# Editing a minibinder against the flagellar secretion chaperone FliS

The target is the flagellar secretion chaperone FliS from Thermoanaerobacteraceae.

Target sequence: MAKKDNLHDQYLQTAVATAPPGRLLLMLYDGVIGFLSRAVDALESRNYEEANRFIVRAQEIVSELISTLDMEYEIAQALHKLYDYFNRRLIEANVKKDSTPIHEVQGYLRELREIWAKAVVTVGAGAAPPPHAAGMEV

Starting binder sequence: NNMSKEEALKRAREFAENDGGQGVDGIKDPELRKIFIVFYLRLYEAESDEEIFEALEEFKREVKEALQ

Computed backbone of the complex, before any changes:
């Protein structure tokens, strides 16, 4: 009874942390990556108003990732720490107008995205990624 | 704390073997699945930005080796 309930709780915890194994998670990751690329381009052009705008957009998507987490689960707590770390690095980049923390966060997101793309065995594992939803406000 | 690490790895293996974790069970490559779960466990235990950075760098290195 108790052991089966614990496994069930861990199972649900896993399902919540990986619950959007398909399109939503990949779309949100692509959204952050896309805005961060535009933020880097803006910084290179010394367009600091646009850089700020794109960094803030990326942070809004990271907040969306956080908001989908059920913090009762240990995996969600791990992801929350990771996303908070990304936000701190992006704030640093925006304050200093320095693309180095942006490149780091973007690189980590690409690695995570690639693993999740390979992990998505559900509907659409071999299909083209969905359109980039985060870009619709550009 | 070695006891915490060994328990975490044991739970990671049990987690990877349970057929209800939709993201983890979808990972066909057992090496990538292990890397991902270990990464999550290191994040769970991290108490500083330095520890989070170390977990990310280890994850990046292990993924690079596994996908080579």
């Amino acid at each position: 009874m108790a052991k089966k309930d614990n496994l069930h709780d861990q199972y649900l915890q896993t399902a919540v942390a990986t619950a959007p194994p398909g399109r939503l998670l990949l779309m949100l990751y692509d959204g952050v990556i896309g805005f961060l690329s535009r933020a880097v381009d803006a910084l290179e052009s010394r367009n600091y108003e646009e850089a700020n705008r794109f960094i803030v957009r990326a942070q809004e998507i990271v907040s969306e990732l956080i908001s989908t987490l059920d913090m009762e689960y240990e995996i969600a707590q791990a992801l929350h720490k990771l996303y908070d770390y990304f936000n701190r690095r992006l704030i640093e980049a925006n304050v200093k107008k320095d693309s180095t923390p942006i490149h780091e966060v973007q690189g980590y997101l690409r690695e995570l995205r690639e693993i999740w793309a390979k992990a998505v065995v559900t509907v659409g594992a071999g299909a083209a990624p969905p359109p980039h939803a985060a870009g619709m406000e550009v | 704390n070695n006891m915490s690490k060994e328990e975490a790895l044991k739970r990671a293996r049990e987690f990877a073997e349970n057929d209800g974790g939709q993201g983890v069970d979808g990972i066909k490559d057992p090496e990538l699945r292990k890397i991902f779960i270990v990464f999550y466990l290191r994040l769970y235990e991290a108490e500083s930005d330095e520890e989070i950075f170390e977990a990310l760098e280890e994850f990046k290195r292990e993924v690079k080796e596994a996908l080579q």

Every structure and every verdict on binding here is a computed prediction, untested by experiment.

## L43N + D49W

With L43N + D49W, predicted affinity falls relative to the starting design. Leu43, in the binder's second helix, rests against the target's Ala78 and Leu82 and hydrogen-bonds through its backbone to Lys81. Asp49, in the third helix, lies against the target's Tyr85 and forms a salt bridge with Arg88. The candidate cannot be placed reliably on FliS. Putting a polar amide on a hydrophobic patch and removing a charge pair could both hurt, and their effects cannot be separated.

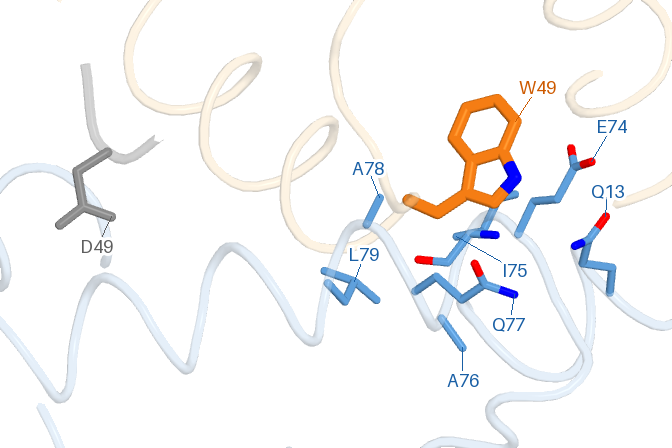
D49W with the candidate overlaid on the earlier pose, showing the old side chain in gray, the new one in orange, and target residues Gln13 and Glu74 to Leu79 in blue. Only one of the repeated predictions is pictured each time, with dashes for its possible hydrogen bonds; the description keeps to bonds found in a majority of the models.

## A46W

A46W is predicted to be damaging. Ala46 sits in the loop between the binder's second and third helices, where its backbone hydrogen-bonds to the target's Lys81. With tryptophan, no dependable binding geometry emerges. A backbone bond relies on the shape of the loop, which a bulky side chain may disturb.

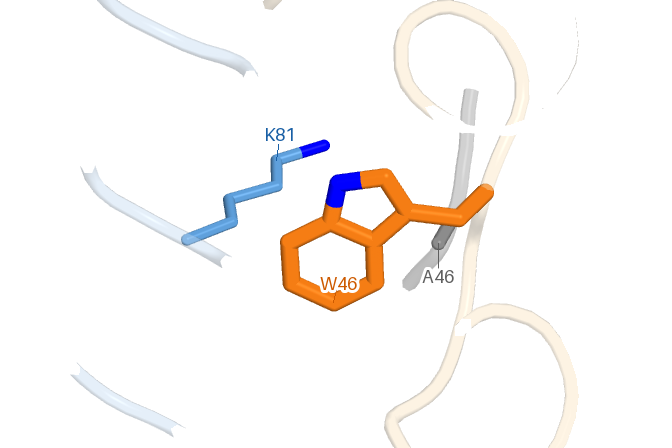
A46W overlaid on the earlier pose, with the target's Lys81.

## G21Y + D49R

The G21Y + D49R candidate is expected to be a weaker binder. Gly21, in the loop after the binder's first helix, has no consistent target contact, while Asp49 pairs with the target's Arg88. The new complex is too uncertain to interpret. Arginine would bring like charges together, and tyrosine may restrict the loop, so either edit could be responsible.

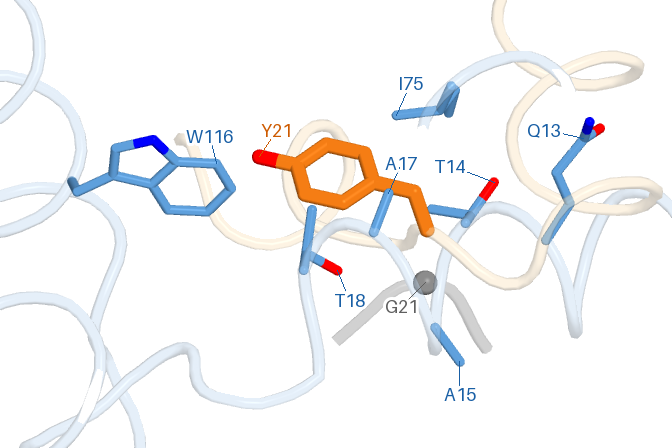
G21Y overlaid on the earlier pose, with target residues including Gln13, Thr14, Ile75 and Trp116.

## D49E

Predicted affinity also falls with D49E, and the binder's placement becomes uncertain. Glutamate keeps the negative charge that suits the target's Arg88 but carries it one methylene farther out. Since all three candidates that replace Asp49 lose ground, the site beside Tyr85 and Arg88 seems to need aspartate's short reach as well as its charge. Only this candidate tests the position alone.

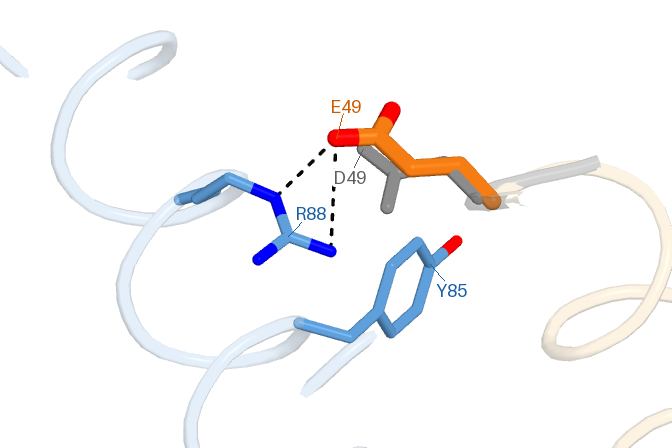
D49E beside the target's Tyr85 and Arg88.

## Q22K

Q22K is predicted to be advantageous and becomes the running best. Gln22, in the loop after the binder's first helix, only grazes the target's Pro21, whereas Lys22 lies against the target's Tyr73. Lysine's long aliphatic stem suits an aromatic ring, which may account for the gain. Elsewhere, the binder's Phe36 picks up the target's Leu112, and the binder's Tyr44 loses touch with Glu74.

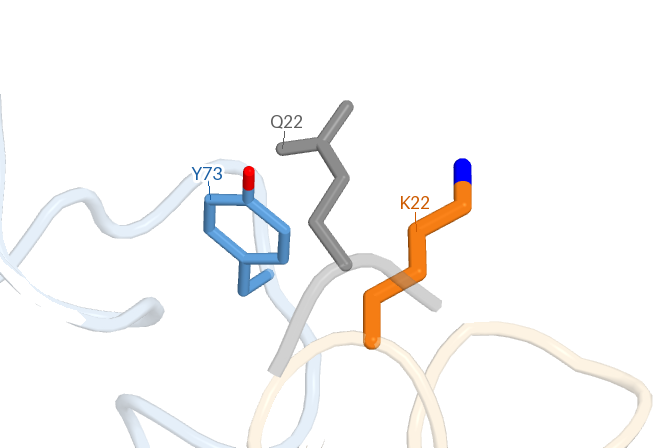
Q22K and the target's Tyr73, with the old binder overlaid on the new pose.

## I27T

Predicted affinity falls sharply with I27T. In the running best, this binder loop residue leans on the target's Ile115, and with threonine the binder finds no reliable position. Threonine keeps the branched shape but is smaller and polar, so the loop probably needs a hydrophobic anchor here.

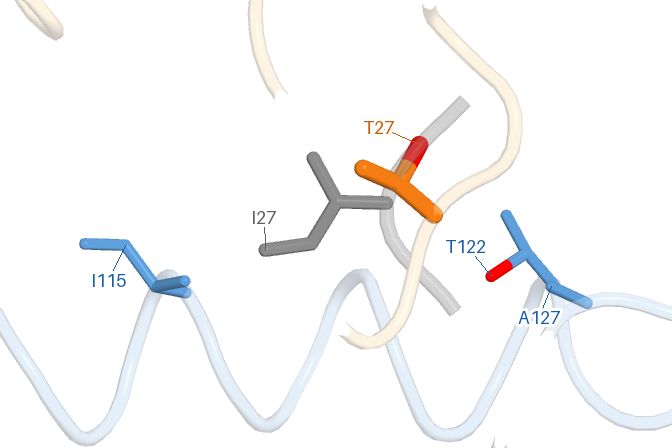
I27T with the target's Ile115, Thr122 and Ala127.

## K22P

K22P is expected to give a weaker binder than the running best. It removes the lysine that reaches the target's Tyr73, and the resulting arrangement is uncertain. Proline has little reach and constrains the backbone, either of which could be unsuitable in this loop.

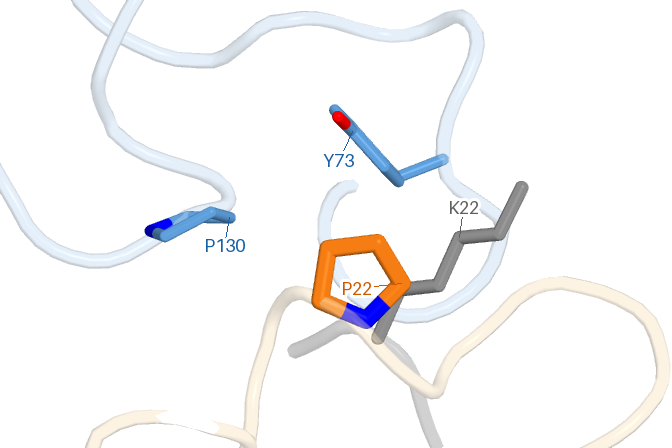
K22P with the target's Tyr73 and Pro130.

## Y40V

Y40V is predicted to be tolerated, with no clear change, and is not carried forward. Tyr40, in the binder's second helix, spans the target's Ile75, Ala78 and Leu79, but valine reaches only Ile75. The binder's Leu32 also gains contact with Lys118, while its Phe36 loses Leu112. A small hydrophobic residue apparently suffices here, despite covering less of the target.

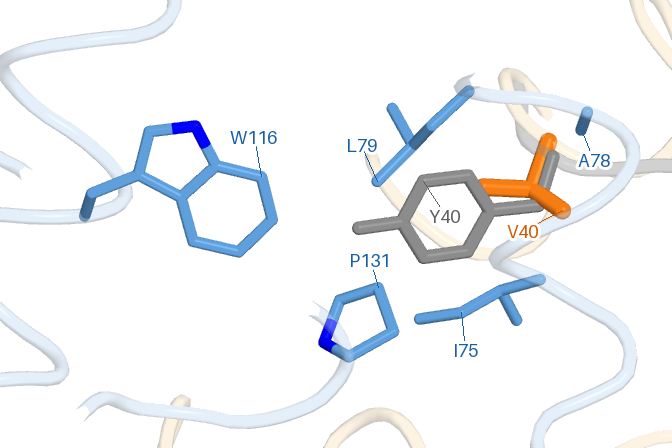
Y40V with target residues including Ile75, Ala78 and Leu79.

## F53W

F53W lowers predicted affinity. Phe53, in the binder's third helix, sits against the target's Glu104. Tryptophan gives up that contact and hydrogen-bonds to the target's Tyr108 instead. The new bond evidently does not pay for the exchange, perhaps because the larger ring fits less well.

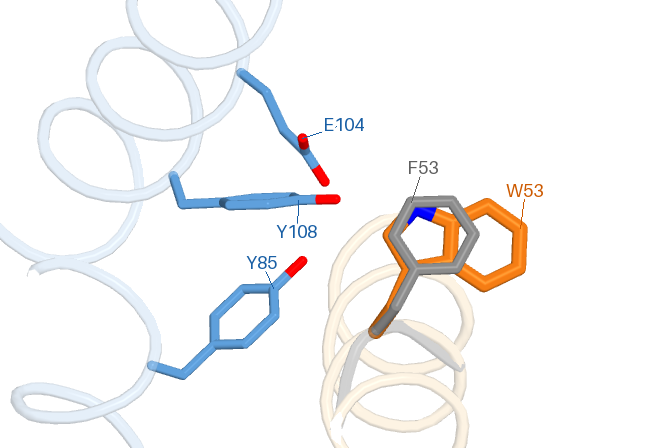
F53W among the target's Tyr85, Glu104 and Tyr108.

## A46L

A46L is predicted to be severely damaging. Alanine's backbone bond to the target's Lys81 gives way to a complex that cannot be modelled with confidence. Both larger residues tried here are unfavorable, suggesting that this binder loop needs a small one. The contacts do not explain why leucine fares worse than tryptophan.

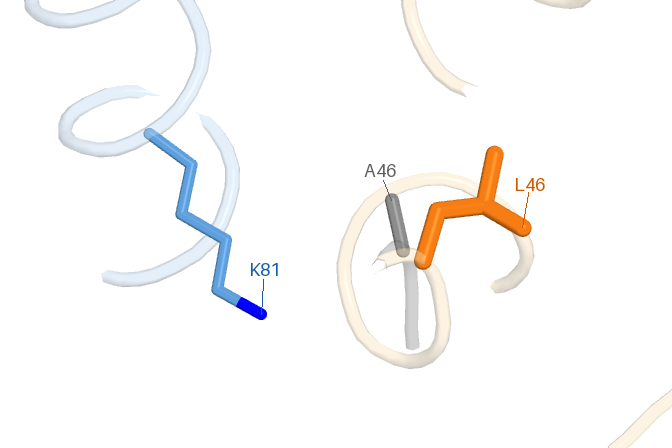
A46L next to the target's Lys81.

## G26V

Predicted affinity holds about level with G26V, so the running best is unchanged. The binder's loop residue Gly26 just brushes the target's Ala119, Thr122 and Val123. Valine settles against Ala119, Val123 and Pro130, while the binder's Tyr40 slips off Ala78. These nonpolar neighbors suit valine, yet the added contact brings no clear benefit.

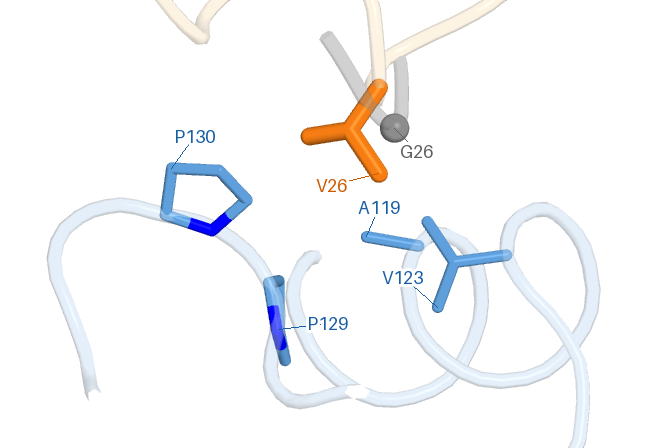
G26V with the target's Ala119, Val123, Pro129 and Pro130.

## F39Y + Y44T

The F39Y + Y44T candidate is expected to be a much weaker binder. Both positions lie in the binder's second helix. Phe39 lightly touches the target's Leu82 and Leu112, and Tyr44 rests on Gln77 while its backbone bonds to Lys81. The candidate has no trustworthy placement. A hydroxyl near two leucines could be costly, as could losing the ring at position 44, but neither edit is isolated.

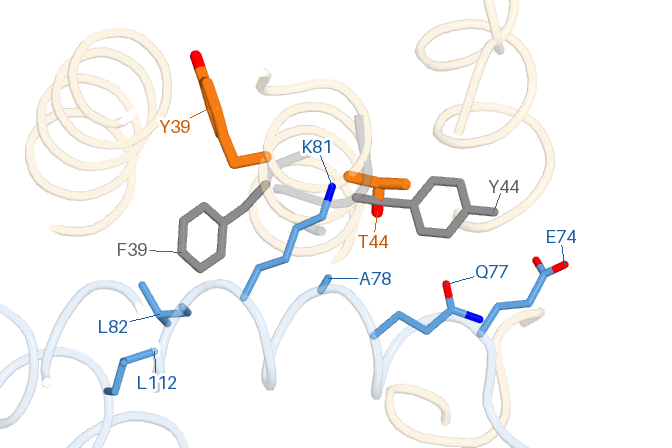
F39Y + Y44T overlaid on the earlier pose, with target residues including Gln77, Lys81, Leu82 and Leu112.

## K22I + Y44H

With K22I + Y44H, predicted affinity falls. The edits replace the binder side chains that meet the target's Tyr73 and Gln77, respectively, and leave the binding geometry unresolved. Isoleucine is shorter than lysine and uncharged, and histidine offers less surface than tyrosine. Either could contribute to the loss.

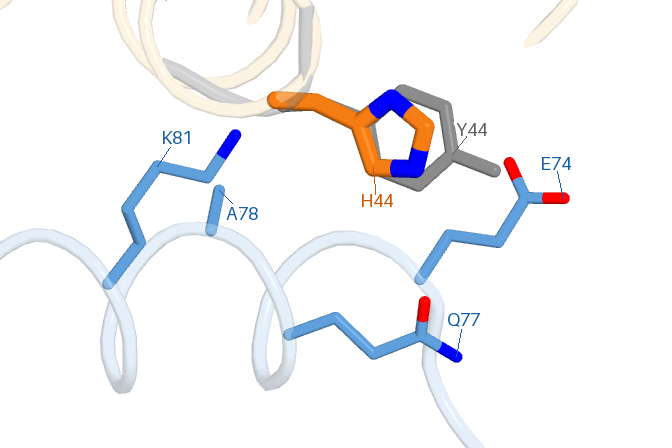
Y44H with the target's Glu74, Gln77, Ala78 and Lys81.

## A12G + N18R

A12G + N18R raises predicted affinity substantially, and this candidate, which retains Q22K, becomes the running best. Both edits are in the binder's first helix. Position 12 makes no consistent target contact as alanine or glycine. Asn18 only skims the target's Glu74, whereas Arg18 lies along it and forms a salt bridge. The binder's neighboring Asp19 also gains contact with Tyr73 and Glu74, including a hydrogen bond to the Glu74 backbone.

A long, positive side chain complements this glutamate and may draw the end of the helix onto the target. That is a plausible reading, but the gain belongs to the pair of edits, since glycine could act indirectly.

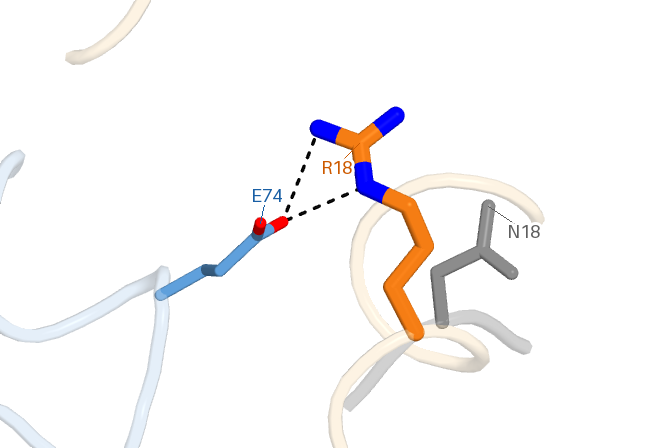
N18R and the target's Glu74.

## D19N

D19N is predicted to be damaging. Asp19, in the binder's first helix, touches the target's Tyr73 and Glu74 and hydrogen-bonds to the backbone of Glu74 and Ile75. Asparagine keeps those bonds, adds one to Glu74 and trades the Tyr73 contact for Ile75. The binder's Tyr44 also engages Glu74, while its Tyr40 loses Ala78.

Removing a negative charge near Glu74 looks helpful, and the contacts do not readily explain the decline. One possibility is that a carboxylate accepts bonds from backbone NH groups more strongly than an amide does.

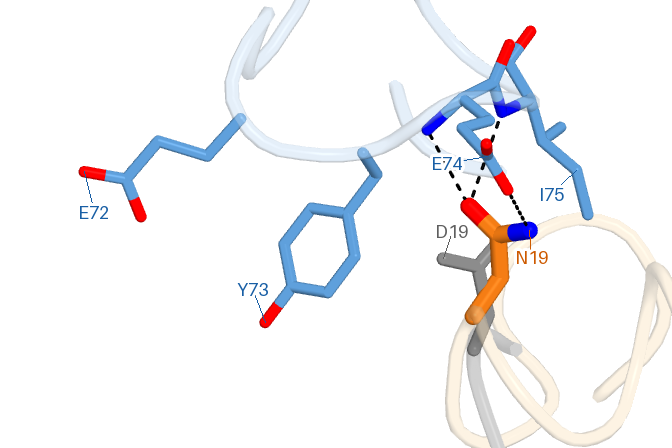
D19N with the target's Glu72, Tyr73, Glu74 and Ile75.

## F39Y + Y44H

Predicted affinity falls steeply with F39Y + Y44H. The binder's Phe39 rests against the target's Leu82, but Tyr39 makes only glancing contact with Leu82 and Leu112. His44 preserves the backbone bond to Lys81 and loses tyrosine's contact with Gln77. Both candidates carrying F39Y suffer large losses, consistent with a hydroxyl being unwelcome among these leucines. Both also alter Tyr44, however, so the cause remains open.

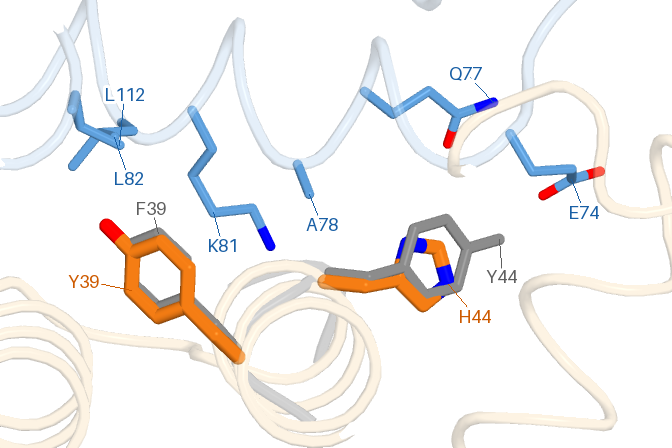
F39Y + Y44H with target residues including Gln77, Lys81, Leu82 and Leu112.

## F59L

F59L is predicted to be tolerated but offers no clear gain, so phenylalanine stays. Phe59, in the binder's third helix, lies against the target's Leu112 and Ile115. Leucine scarcely reaches Leu112, and the binder's Tyr40 again loses Ala78. The ring appears dispensable, at least when its replacement is hydrophobic.

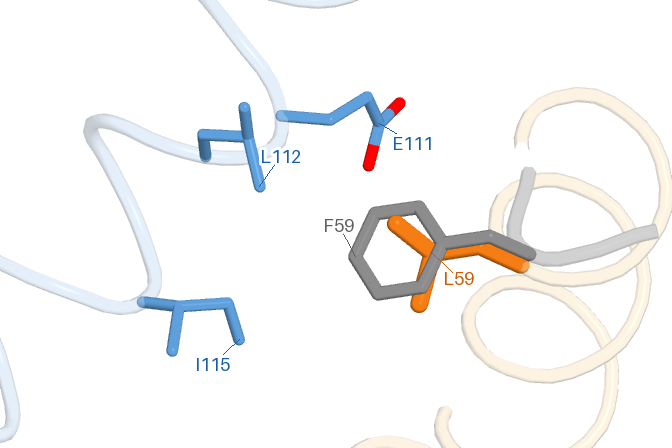
F59L with the target's Glu111, Leu112 and Ile115.

## F36M

The F36M candidate is expected to be a stronger binder and becomes the running best. Phe36, in the binder's second helix, contacts the target's Leu112, Ile115 and Trp116. Methionine keeps only Ile115, and the binder's Lys22 loses Tyr73. The contacts do not explain the improvement, though a flexible hydrophobic chain might let the helix seat more comfortably than a rigid ring does.

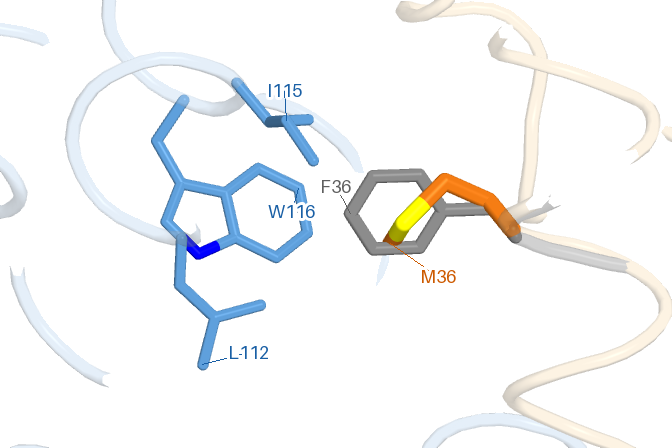
F36M with the target's Leu112, Ile115 and Trp116.

## The final design

The best design overall carries A12G + N18R + Q22K + F36M. Its interface is modelled with confidence, and it is expected to be a much stronger binder than the starting design.

Final binder sequence: NNMSKEEALKRGREFAERDGGKGVDGIKDPELRKIMIVFYLRLYEAESDEEIFEALEEFKREVKEALQ

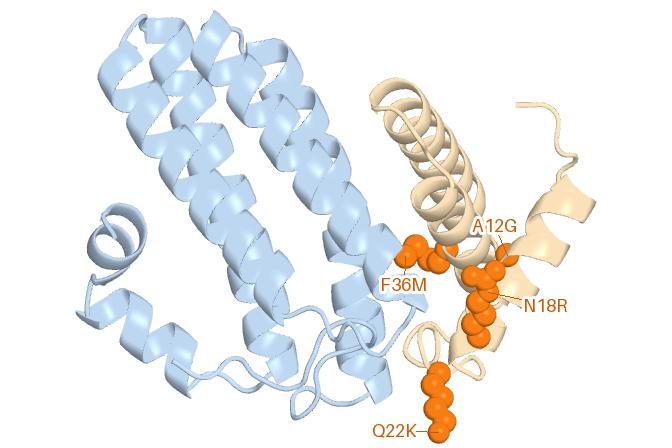
The final complex, with FliS in pale blue, the binder in pale orange and the side chains that differ from the start as orange spheres.

## What FliS wants from a binder

The predictions favor hydrophobic side chains along the helical surface of FliS. The binder's Phe15 and Tyr40 cover Ile75, Phe39 and Leu43 meet Leu82, and Leu32, Met36 and Phe59 gather around Ile115. Leu56, which is never edited, spans Leu82, Tyr85, Phe86 and Tyr108. Greater bulk is not always rewarded: methionine is preferred to phenylalanine at position 36, and Val40 and Leu59 are each tolerated.

Around that surface, the favored polar contacts are specific. The target's Glu74 takes a salt bridge from Arg18, introduced together with Gly12, and the backbone of Glu74 and Ile75 is better served by Asp19 than by asparagine. The target's Arg88 pairs with Asp49, its Tyr108 hydrogen-bonds to Glu57, and its Lys81 bonds to the binder's backbone at positions 43, 44 and 46. Lysine is the best residue tried at binder position 22, although its Tyr73 contact is absent from the final model.

In the binder, the predictions argue against enlarging Ala46, replacing Asp49 even with glutamate, making Ile27 polar, or placing proline at 22 or tryptophan at 53. Phe39, Leu43 and Tyr44 are best kept, though the evidence comes only from combined edits. An extra contact or hydrogen bond is not enough by itself to raise predicted affinity.